# An antibody Fv against an actinomycete Immunity protein 35 domain-containing protein

Target sequence: MTQDELELDMRRLNLPTFAYSLGSDRDEAYCLTHEADGWHVYYSERGNRNSEEVFSTEAAACARLRERVLSDGAVRQWMSGHGNP

Starting Fv: VH: QVQLLQGGAGLLKPSETLSLTCAVYGGSISDYYWSWIRQPPGKGLEWIGEINPFGITHYNPSLESRISISVDTSKNQVFLRVRFVTAADTAVYFCSGLSFSSERNPLLNIWGQGTMVTVSS VL: DIVMTQSPLSLPVTPGEPASISCRSSQSLRNSRGRNSLVWYLQKPGQAPHLLIYLNSKRASGVPGRFSGSGSGTDFTLKISRVEVEDVGVYYCMQDFQVPLTFGQGTKLEIK

Predicted structure:
């Protein structure tokens, strides 16, 4: 899974777009960034990176970001209230 | 290789319920977007709806009140039901699966062979 | 609903020659990453459709390099650099930008 596929997947799942950020940091979101030492997956809050994981491949990072977003309790609650695309 | 085999009734009377199955072989049903698409004879393709990996459905608004898409993970099958059929529902019905790329596999889009459904006038 | 409009609807070609199929959407298909949510399918005679191109420019696994997709926003093109006999069938564009997913009318490619 590439970041472009992940964006397509997230959109078809009707996930709240405020819950994730691909390619840049965003406060109060699950983020995926490509940096010198690999692909980083973390939750951002107030300039801090929580539960940060680093992957050697884009595919592994995308799969992990997807898993973390879909497993988040607030996201799952939001999805049950808004339907899915 | 994942393969899809379609089944279900092909000839219906008006007002009956169309029930189609799509059996999934050689793969897990849970990682796919499952869609149904139909094609009236000699015409183009129409998206009926989908069920996503969360089990949430989205339907074409033109059919939404009459459509049900579901999965049975124990049987590895996808289902389509269309209530209150008319002659306008006469078409070939396809099931289709979409799986995004992984470390092991590229993006995959697989289609069943199609089931001709005829609704008598 | 996003309306997808294809042209031409019928495309007779000679093997070895290039072919070009146009698809236009009633609104932009460009997503937040700058990619276009546009898909191309080929339906060969008597068969189910099969995927050629996704995200406007990415070839599906096993699709020959002679197929390419281009365009942006509302105007998209499928090109076949050198048509082969096995390329006959009906070509459909589809948008997967928003529900409901919608197809173009189809373009029938035939050998002259």
């Amino acid at each position: 899974m590439t970041q472009d596929e992940l964006e397509l997947d997230m959109r078809r799942l009707n996930l709240p777009t405020f819950a994730y950020s691909l390619g840049s940091d965003r406060d109060e979101a699950y983020c995926l960034t490509h940096e010198a030492d690999g692909w980083h997956v973390y939750y951002s809050e107030r300039g801090n990176r929580n539960s940060e994981e680093v992957f050697s491949t884009e595919a592994a990072a995308c799969a992990r970001l997807r898993e973390r977003v879909l497993s988040d309790g607030a996201v799952r609650q939001w999805m049950s209230g808004h339907g899915n695309p | 290789q994942v393969q899809l085999l379609q089944g279900g009734a092909g000839l219906l009377k008006p007002s009956e319920t169309l029930s189609l199955t799509c059996a999934v072989y050689g793969g897990s049903i849970s990682d796919y977007y499952w869609s149904w698409i139909r094609q009236p004879p000699g015409k183009g393709l129409e998206w009926i709806g989908e069920i996503n990996p969360f089990g949430i459905t989205h339907y074409n608004p033109s059919l939404e009140s009459r459509i049900s898409i579901s999965v049975d993970t124990s049987k590895n099958q996808v289902f389509l039901r269309v209530r209150f059929v008319t002659a306008a529902d006469t078409a070939v019905y396809f099931c289709s699966g979409l799986s995004f790329s992984s470390e092991r596999n590229p993006l995959l889009n697989i289609w069943g062979q199609g089931t001709m459904v005829t609704v008598s006038s | 609903d996003i309306v997808m409009t294809q042209s031409p609807l019928s495309l007779p070609v000679t093997p070895g020659e290039p072919a070009s199929i146009s698809c236009r959407s009633s609104q932009s298909l460009r997503n937040s990453r700058g990619r276009n949510s546009l898909v191309w399918y080929l339906q060969k005679p008597g068969q189910a459709p099969h995927l050629l191109i996704y995200l406007n420019s990415k070839r599906a696994s096993g699709v020959p390099g002679r197929f390419s997709g281009s365009g942006s926003g509302t105007d998209f093109t499928l090109k076949i650099s050198r048509v082969e006999v096995e390329d006959v069938g009906v070509y459909y564009c589809m948008q997967d930008f928003q529900v409901p997913l919608t197809f173009g009318q189809g373009t029938k490619l035939e050998i002259k």

The site centred on a largely helical stretch from Gln3 to Leu13, mixing acidic, basic and hydrophobic side chains. Antibody residues carry H: for heavy or L: for light, target residues have no prefix, and numbering is sequential along each chain. Nothing was measured in a laboratory: structures and outcomes alike were computed. Each design was built on, and compared with, the best so far, called the baseline.

## Contacts with the N-terminal helix

Following threonine in place of H:Ser101 and leucine in place of L:Ser32, predicted binding was reduced. H:Ser101 had hydrogen-bonded to Met1 and Glu5, and L:Ser32 to Glu7. Leucine cannot make a side-chain hydrogen bond, and threonine adds bulk, but the complex was too uncertain to show which mattered.

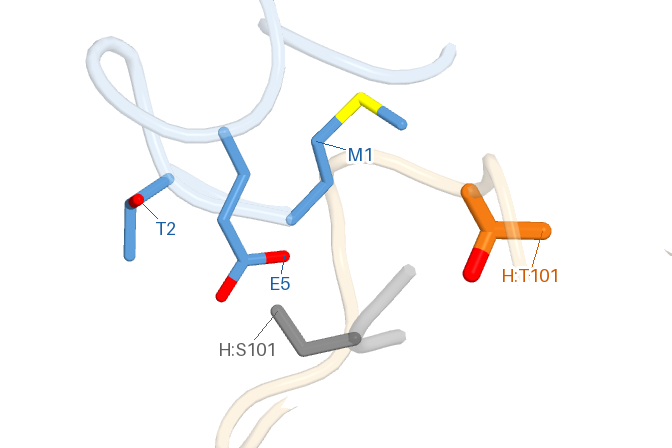
Threonine in place of H:Ser101, overlaid on the earlier pose near Met1, Thr2 and Glu5, with the old side chain gray, the new orange and target residues blue. In every panel, a dashed line is a polar contact in that particular model; the discussion ignores those that don't recur across predictions.

With leucine in place of H:Tyr33 and serine in place of H:Phe54, the target was predicted to be held far more weakly. The tyrosine, in CDR-H1, had hydrogen-bonded to Asp9 and rested against Arg12 and Leu13; the phenylalanine, in CDR-H2, had covered Leu70 and Met79. No reliable pose emerged, plausibly because two aromatic surfaces were removed.

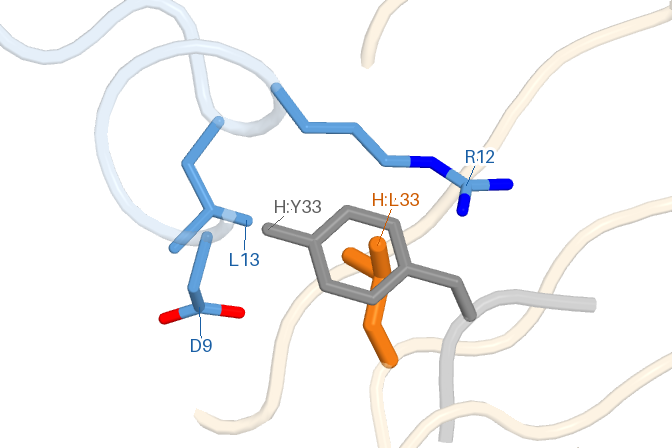
Leucine in place of H:Tyr33, beside Asp9, Arg12 and Leu13.

The computed consequence of tryptophan in place of H:Tyr33, asparagine in place of L:Tyr54 and phenylalanine in place of L:Asp96 was greatly weakened binding. The two light-chain residues had only grazed Glu5 and Leu8, respectively. The larger rings may have crowded the helix, although the binding geometry was unresolved.

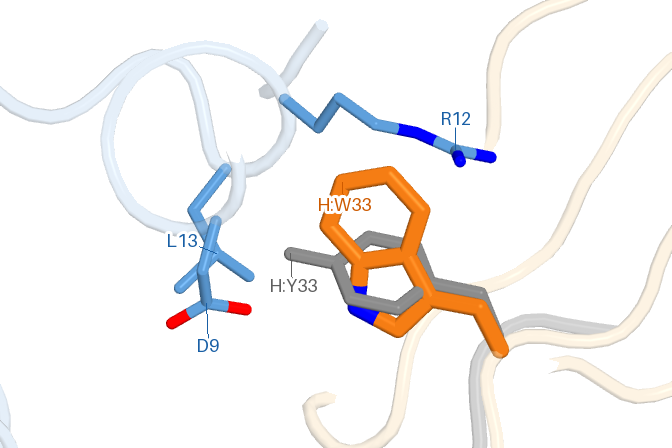
Tryptophan in place of H:Tyr33, overlaid on the earlier pose with Asp9, Arg12 and Leu13.

Asparagine in place of H:Tyr33, with leucine in place of H:Phe54, weakened the modelled interaction. Leucine remains hydrophobic, but asparagine offers little to replace a ring lying against Arg12 and Leu13. The Fv could not be placed with confidence.

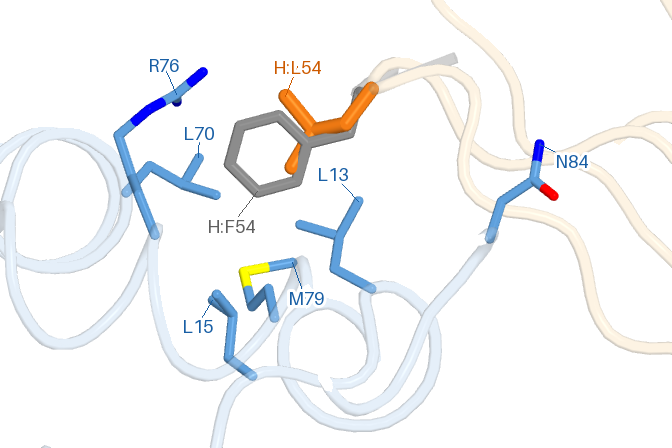
Leucine in place of H:Phe54, with target residues including Leu13, Leu70 and Met79.

Given aspartate in place of H:Tyr33 and histidine in place of L:Tyr54, the design was expected to fall far short of the baseline. Its pose was also uncertain, but a carboxylate could have repelled Asp9, the tyrosine's former hydrogen-bond partner. The starting Fv remained the baseline.

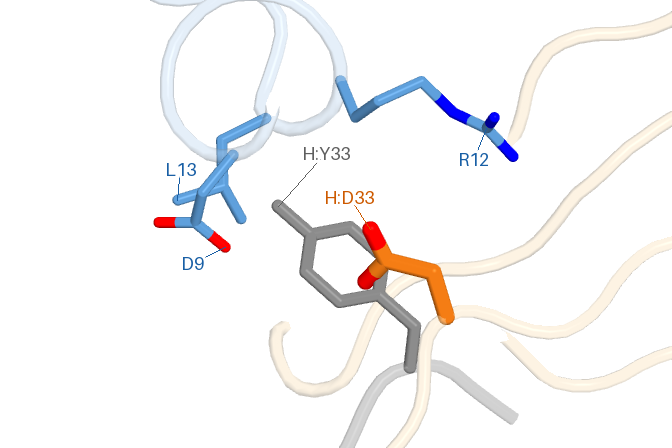
Aspartate in place of H:Tyr33, near Asp9, Arg12 and Leu13.

## The helix face from Glu7 to Leu13

Following threonine in place of L:Asn31 and tyrosine in place of L:Phe97, predicted binding was enhanced. In CDR-L1, asparagine had scarcely reached Glu7, whereas threonine packed against it and formed a hydrogen bond. The L:Arg33 backbone also bonded to Glu7. In CDR-L3, tyrosine retained phenylalanine's packing and backbone hydrogen bond with Arg11. Better engagement of Glu7 may therefore have outweighed a lost contact between H:Ile56 and Asn84. Both mutations entered the baseline.

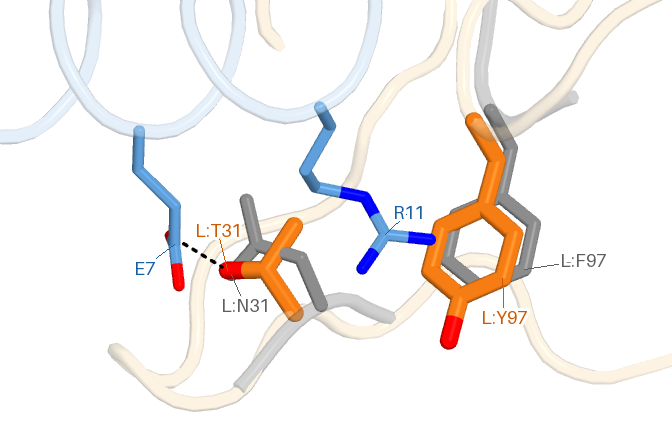
Tyrosine in place of L:Phe97 and threonine in place of L:Asn31, with Glu7 and Arg11.

With phenylalanine in place of H:Tyr33, leucine in place of H:Phe54 and lysine in place of L:Arg35, the target was predicted to be held more tightly. H:Phe33 gave up the hydrogen bonds to Asp9 but still covered Arg12 and Leu13, suggesting that the ring mattered more than the hydroxyl. H:Leu54 kept contact with Leu13 and Leu70, and lysine preserved the salt bridge to Asp4. Elsewhere, H:Pro53 met Leu13 and framework residue L:Tyr54 bonded to Glu5, while H:Ser101 released Met1. All three mutations were kept, although their contributions could not be separated.

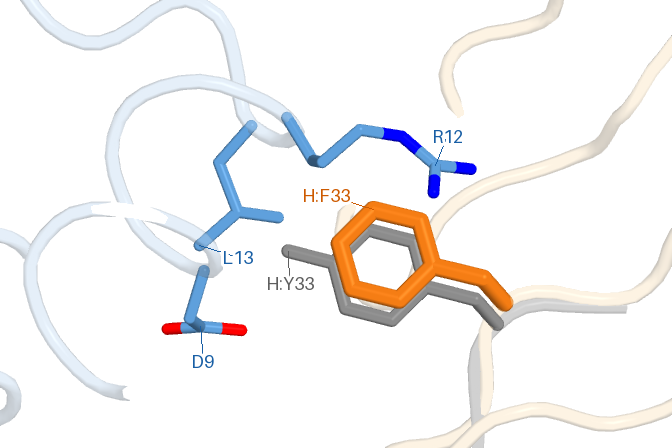
Phenylalanine in place of H:Tyr33, beside Asp9, Arg12 and Leu13.

## The CDR3 loops and CDR-L1

The computed consequence of glycine in place of H:Ser101 and threonine in place of L:Pro100 was greatly strengthened binding. Neither old residue had a steady target contact in the baseline, and afterwards only the glycine brushed Met1, so direct contacts did not explain the gain. Both mutations allow more backbone freedom, which perhaps let the CDR3 loops settle differently. H:Phe100 gained contact with Arg12, H:Glu103 with Ala60 and H:Ile56 with Asn84, although two hydrogen bonds to Glu7 disappeared. This design became the baseline.

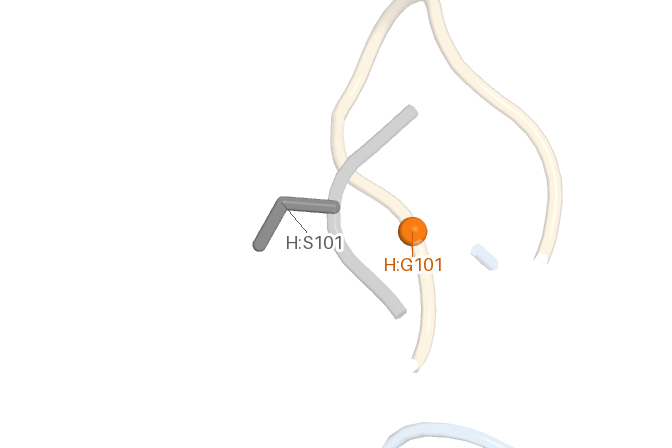
Glycine in place of H:Ser101, with no target residue close enough to be drawn.

Tyrosine in place of L:Thr31, with histidine in place of L:Lys35, weakened the modelled interaction. Tyrosine extended the packing to Leu8 but lost threonine's hydrogen bond to Glu7. Histidine bonded to Glu7 instead, yet, being mostly uncharged, did not reproduce the salt bridge to Asp4. The added packing apparently failed to compensate, and the pair was discarded.

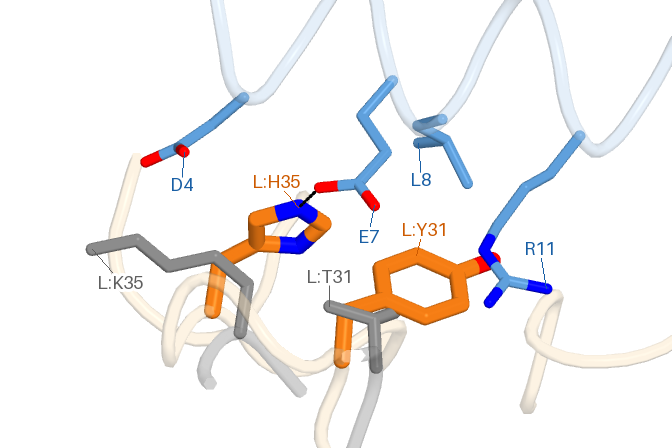
Tyrosine in place of L:Thr31 and histidine in place of L:Lys35, with Asp4, Glu7, Leu8 and Arg11.

Given isoleucine in place of both H:Leu98 and H:Phe100, and glutamine in place of L:Lys58, the design was expected to roughly equal the baseline. H:Ile100 still lay against Leu8 and Asp9, exchanging Arg12 for Glu5, so an aliphatic side chain seemed adequate there. Position H:98 remained marginal to Arg12, and L:58 lost only a faint contact with Asp4. The baseline was retained.

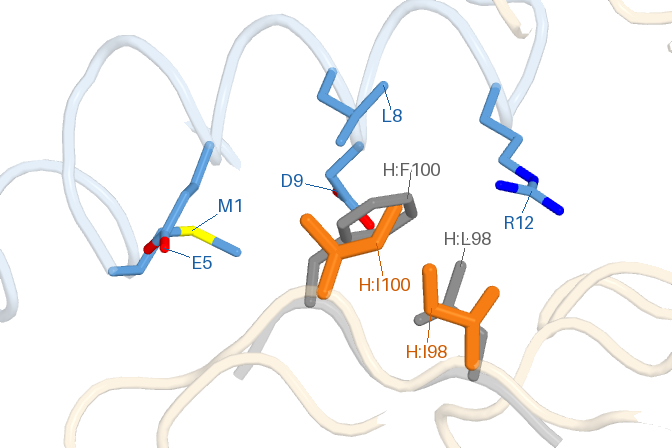
Isoleucine in place of H:Phe100 and H:Leu98, with Met1, Glu5, Leu8, Asp9 and Arg12.

## The rim of the site

Following methionine in place of H:Ile56, glycine in place of L:Ser37 and phenylalanine in place of L:Tyr54, predicted binding was reduced. Methionine contacted Met79 and Gly83 instead of Asn84 and Pro85, and glycine lost a glancing contact with Leu8. Phenylalanine still packed against Glu5 but lacked the hydroxyl to bond with it. That loss, and a broken salt bridge between L:Arg33 and Glu7, may have contributed. None was kept.

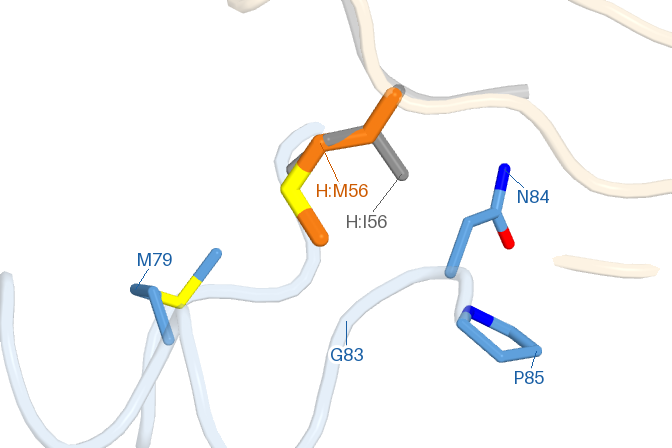
Methionine in place of H:Ile56, near Met79, Gly83, Asn84 and Pro85.

With glutamate in place of L:Thr31 and isoleucine in place of L:Ser32, the target was predicted to be held far more weakly. Glutamate formed a salt bridge with Arg11, but put a negative charge beside Glu7, where threonine had made a hydrogen bond. Isoleucine bonded to Glu7 through its backbone, where serine had been barely in contact. Repulsion and a lost salt bridge between L:Asp96 and Arg12 probably outweighed these gains. The baseline stood.

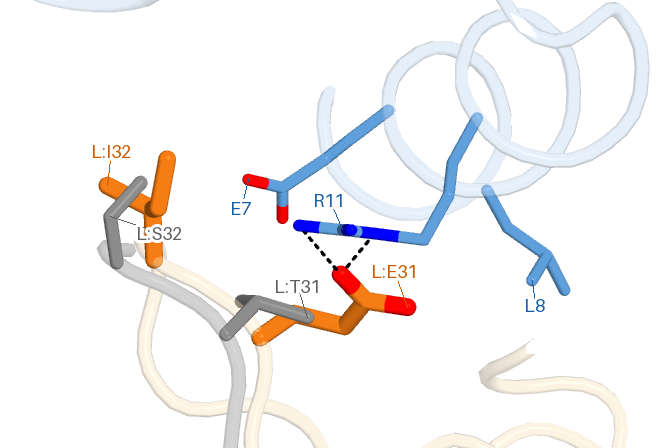
Glutamate in place of L:Thr31 and isoleucine in place of L:Ser32, with Glu7, Leu8 and Arg11.

## Around Arg12, Leu13 and the acidic patch

The computed consequence of asparagine in place of H:Glu50, tyrosine in place of H:Phe100 and methionine in place of L:Leu101 was weakened binding. Tyrosine added a hydrogen bond to Arg12, and methionine kept leucine's packing against it. However, Arg12 lost its salt bridges to both H:Glu50 and L:Asp96, and a neutral partner was probably a poor substitute. The mutations were dropped.

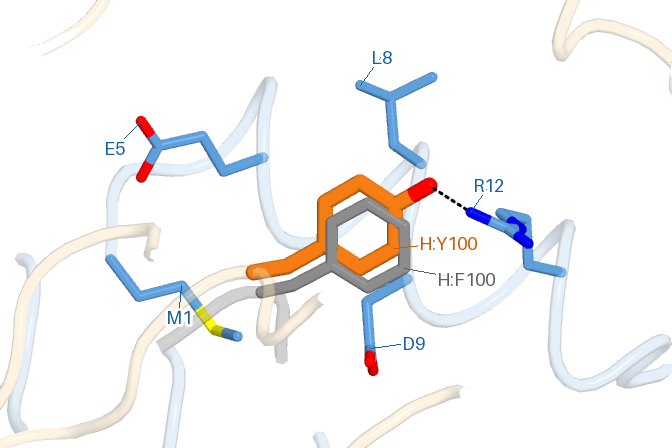
Tyrosine in place of H:Phe100, with Met1, Glu5, Leu8, Asp9 and Arg12.

Leucine in place of both H:Asn52 and H:Gly55 greatly weakened the modelled interaction. H:Leu52 touched Arg12 as well as Leu13, while H:Leu55 lost glycine's slight contact with Pro85. H:Leu54 left Leu13, and L:Asp96 lost its salt bridge to Arg12. The added bulk may have distorted CDR-H2, and neither mutation was adopted.

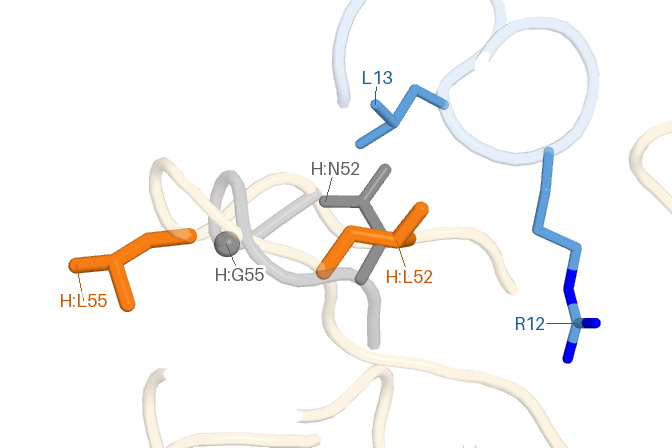
Leucine in place of H:Asn52 and H:Gly55, with Arg12 and Leu13.

Given serine in place of H:Leu98, proline in place of L:Arg33 and leucine in place of L:Tyr54, the design was expected to fall far short of the baseline. H:Leu98 had only skirted Arg12, but the arginine had formed salt bridges with Asp4 and Glu7, and the tyrosine a hydrogen bond with Glu5. No dependable pose was found, plausibly because neither proline nor leucine can supply those side-chain bonds.

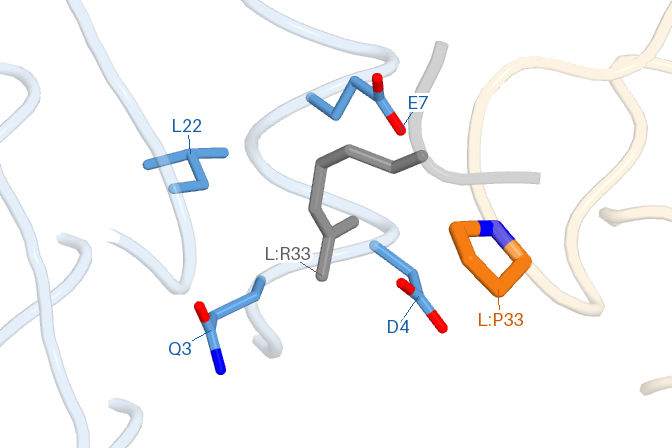
Proline in place of L:Arg33, overlaid on the earlier pose with Gln3, Asp4, Glu7 and Leu22.

## The interface as a whole

The best design carried H:Phe33, H:Leu54, H:Gly101, L:Thr31, L:Lys35, L:Tyr97 and L:Thr100. It had a confidently modelled interface and was predicted to bind far better than the starting Fv.

Final Fv: VH: QVQLLQGGAGLLKPSETLSLTCAVYGGSISDYFWSWIRQPPGKGLEWIGEINPLGITHYNPSLESRISISVDTSKNQVFLRVRFVTAADTAVYFCSGLSFGSERNPLLNIWGQGTMVTVSS VL: DIVMTQSPLSLPVTPGEPASISCRSSQSLRTSRGKNSLVWYLQKPGQAPHLLIYLNSKRASGVPGRFSGSGSGTDFTLKISRVEVEDVGVYYCMQDYQVTLTFGQGTKLEIK

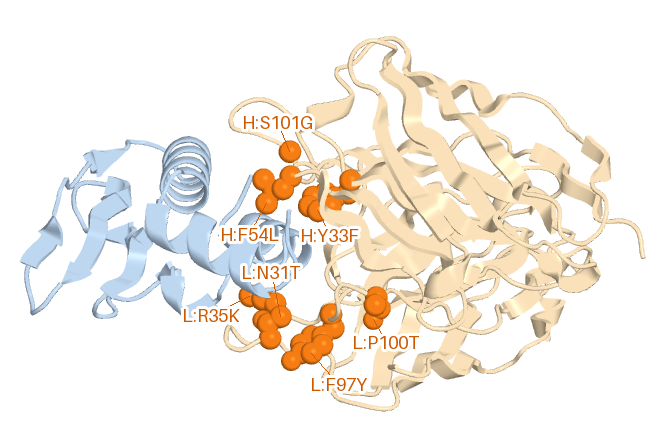
The final complex, with the target pale blue, the binder pale orange and side chains that differ from the start as orange spheres.

Because mutations came in groups, individual preferences remained inferences. At the acidic patch of Asp4, Glu5 and Glu7, the predictions favored positive charges at L:33 and L:35, a small hydrogen-bond donor at L:31 and tyrosine at L:54. For Arg11, they favored an aromatic residue at L:97, and for Arg12, carboxylates at H:50 and L:96. Around Leu8 and Leu13, they favored a phenyl ring at H:33 and hydrophobic side chains at H:54 and H:100, supported by glycine at H:101 paired with threonine at L:100.

The predictions argued against negative charge beside Glu7 or Asp9, a non-aromatic or oversized residue at H:33, added bulk at H:52 and H:55, and trading salt bridges for extra packing.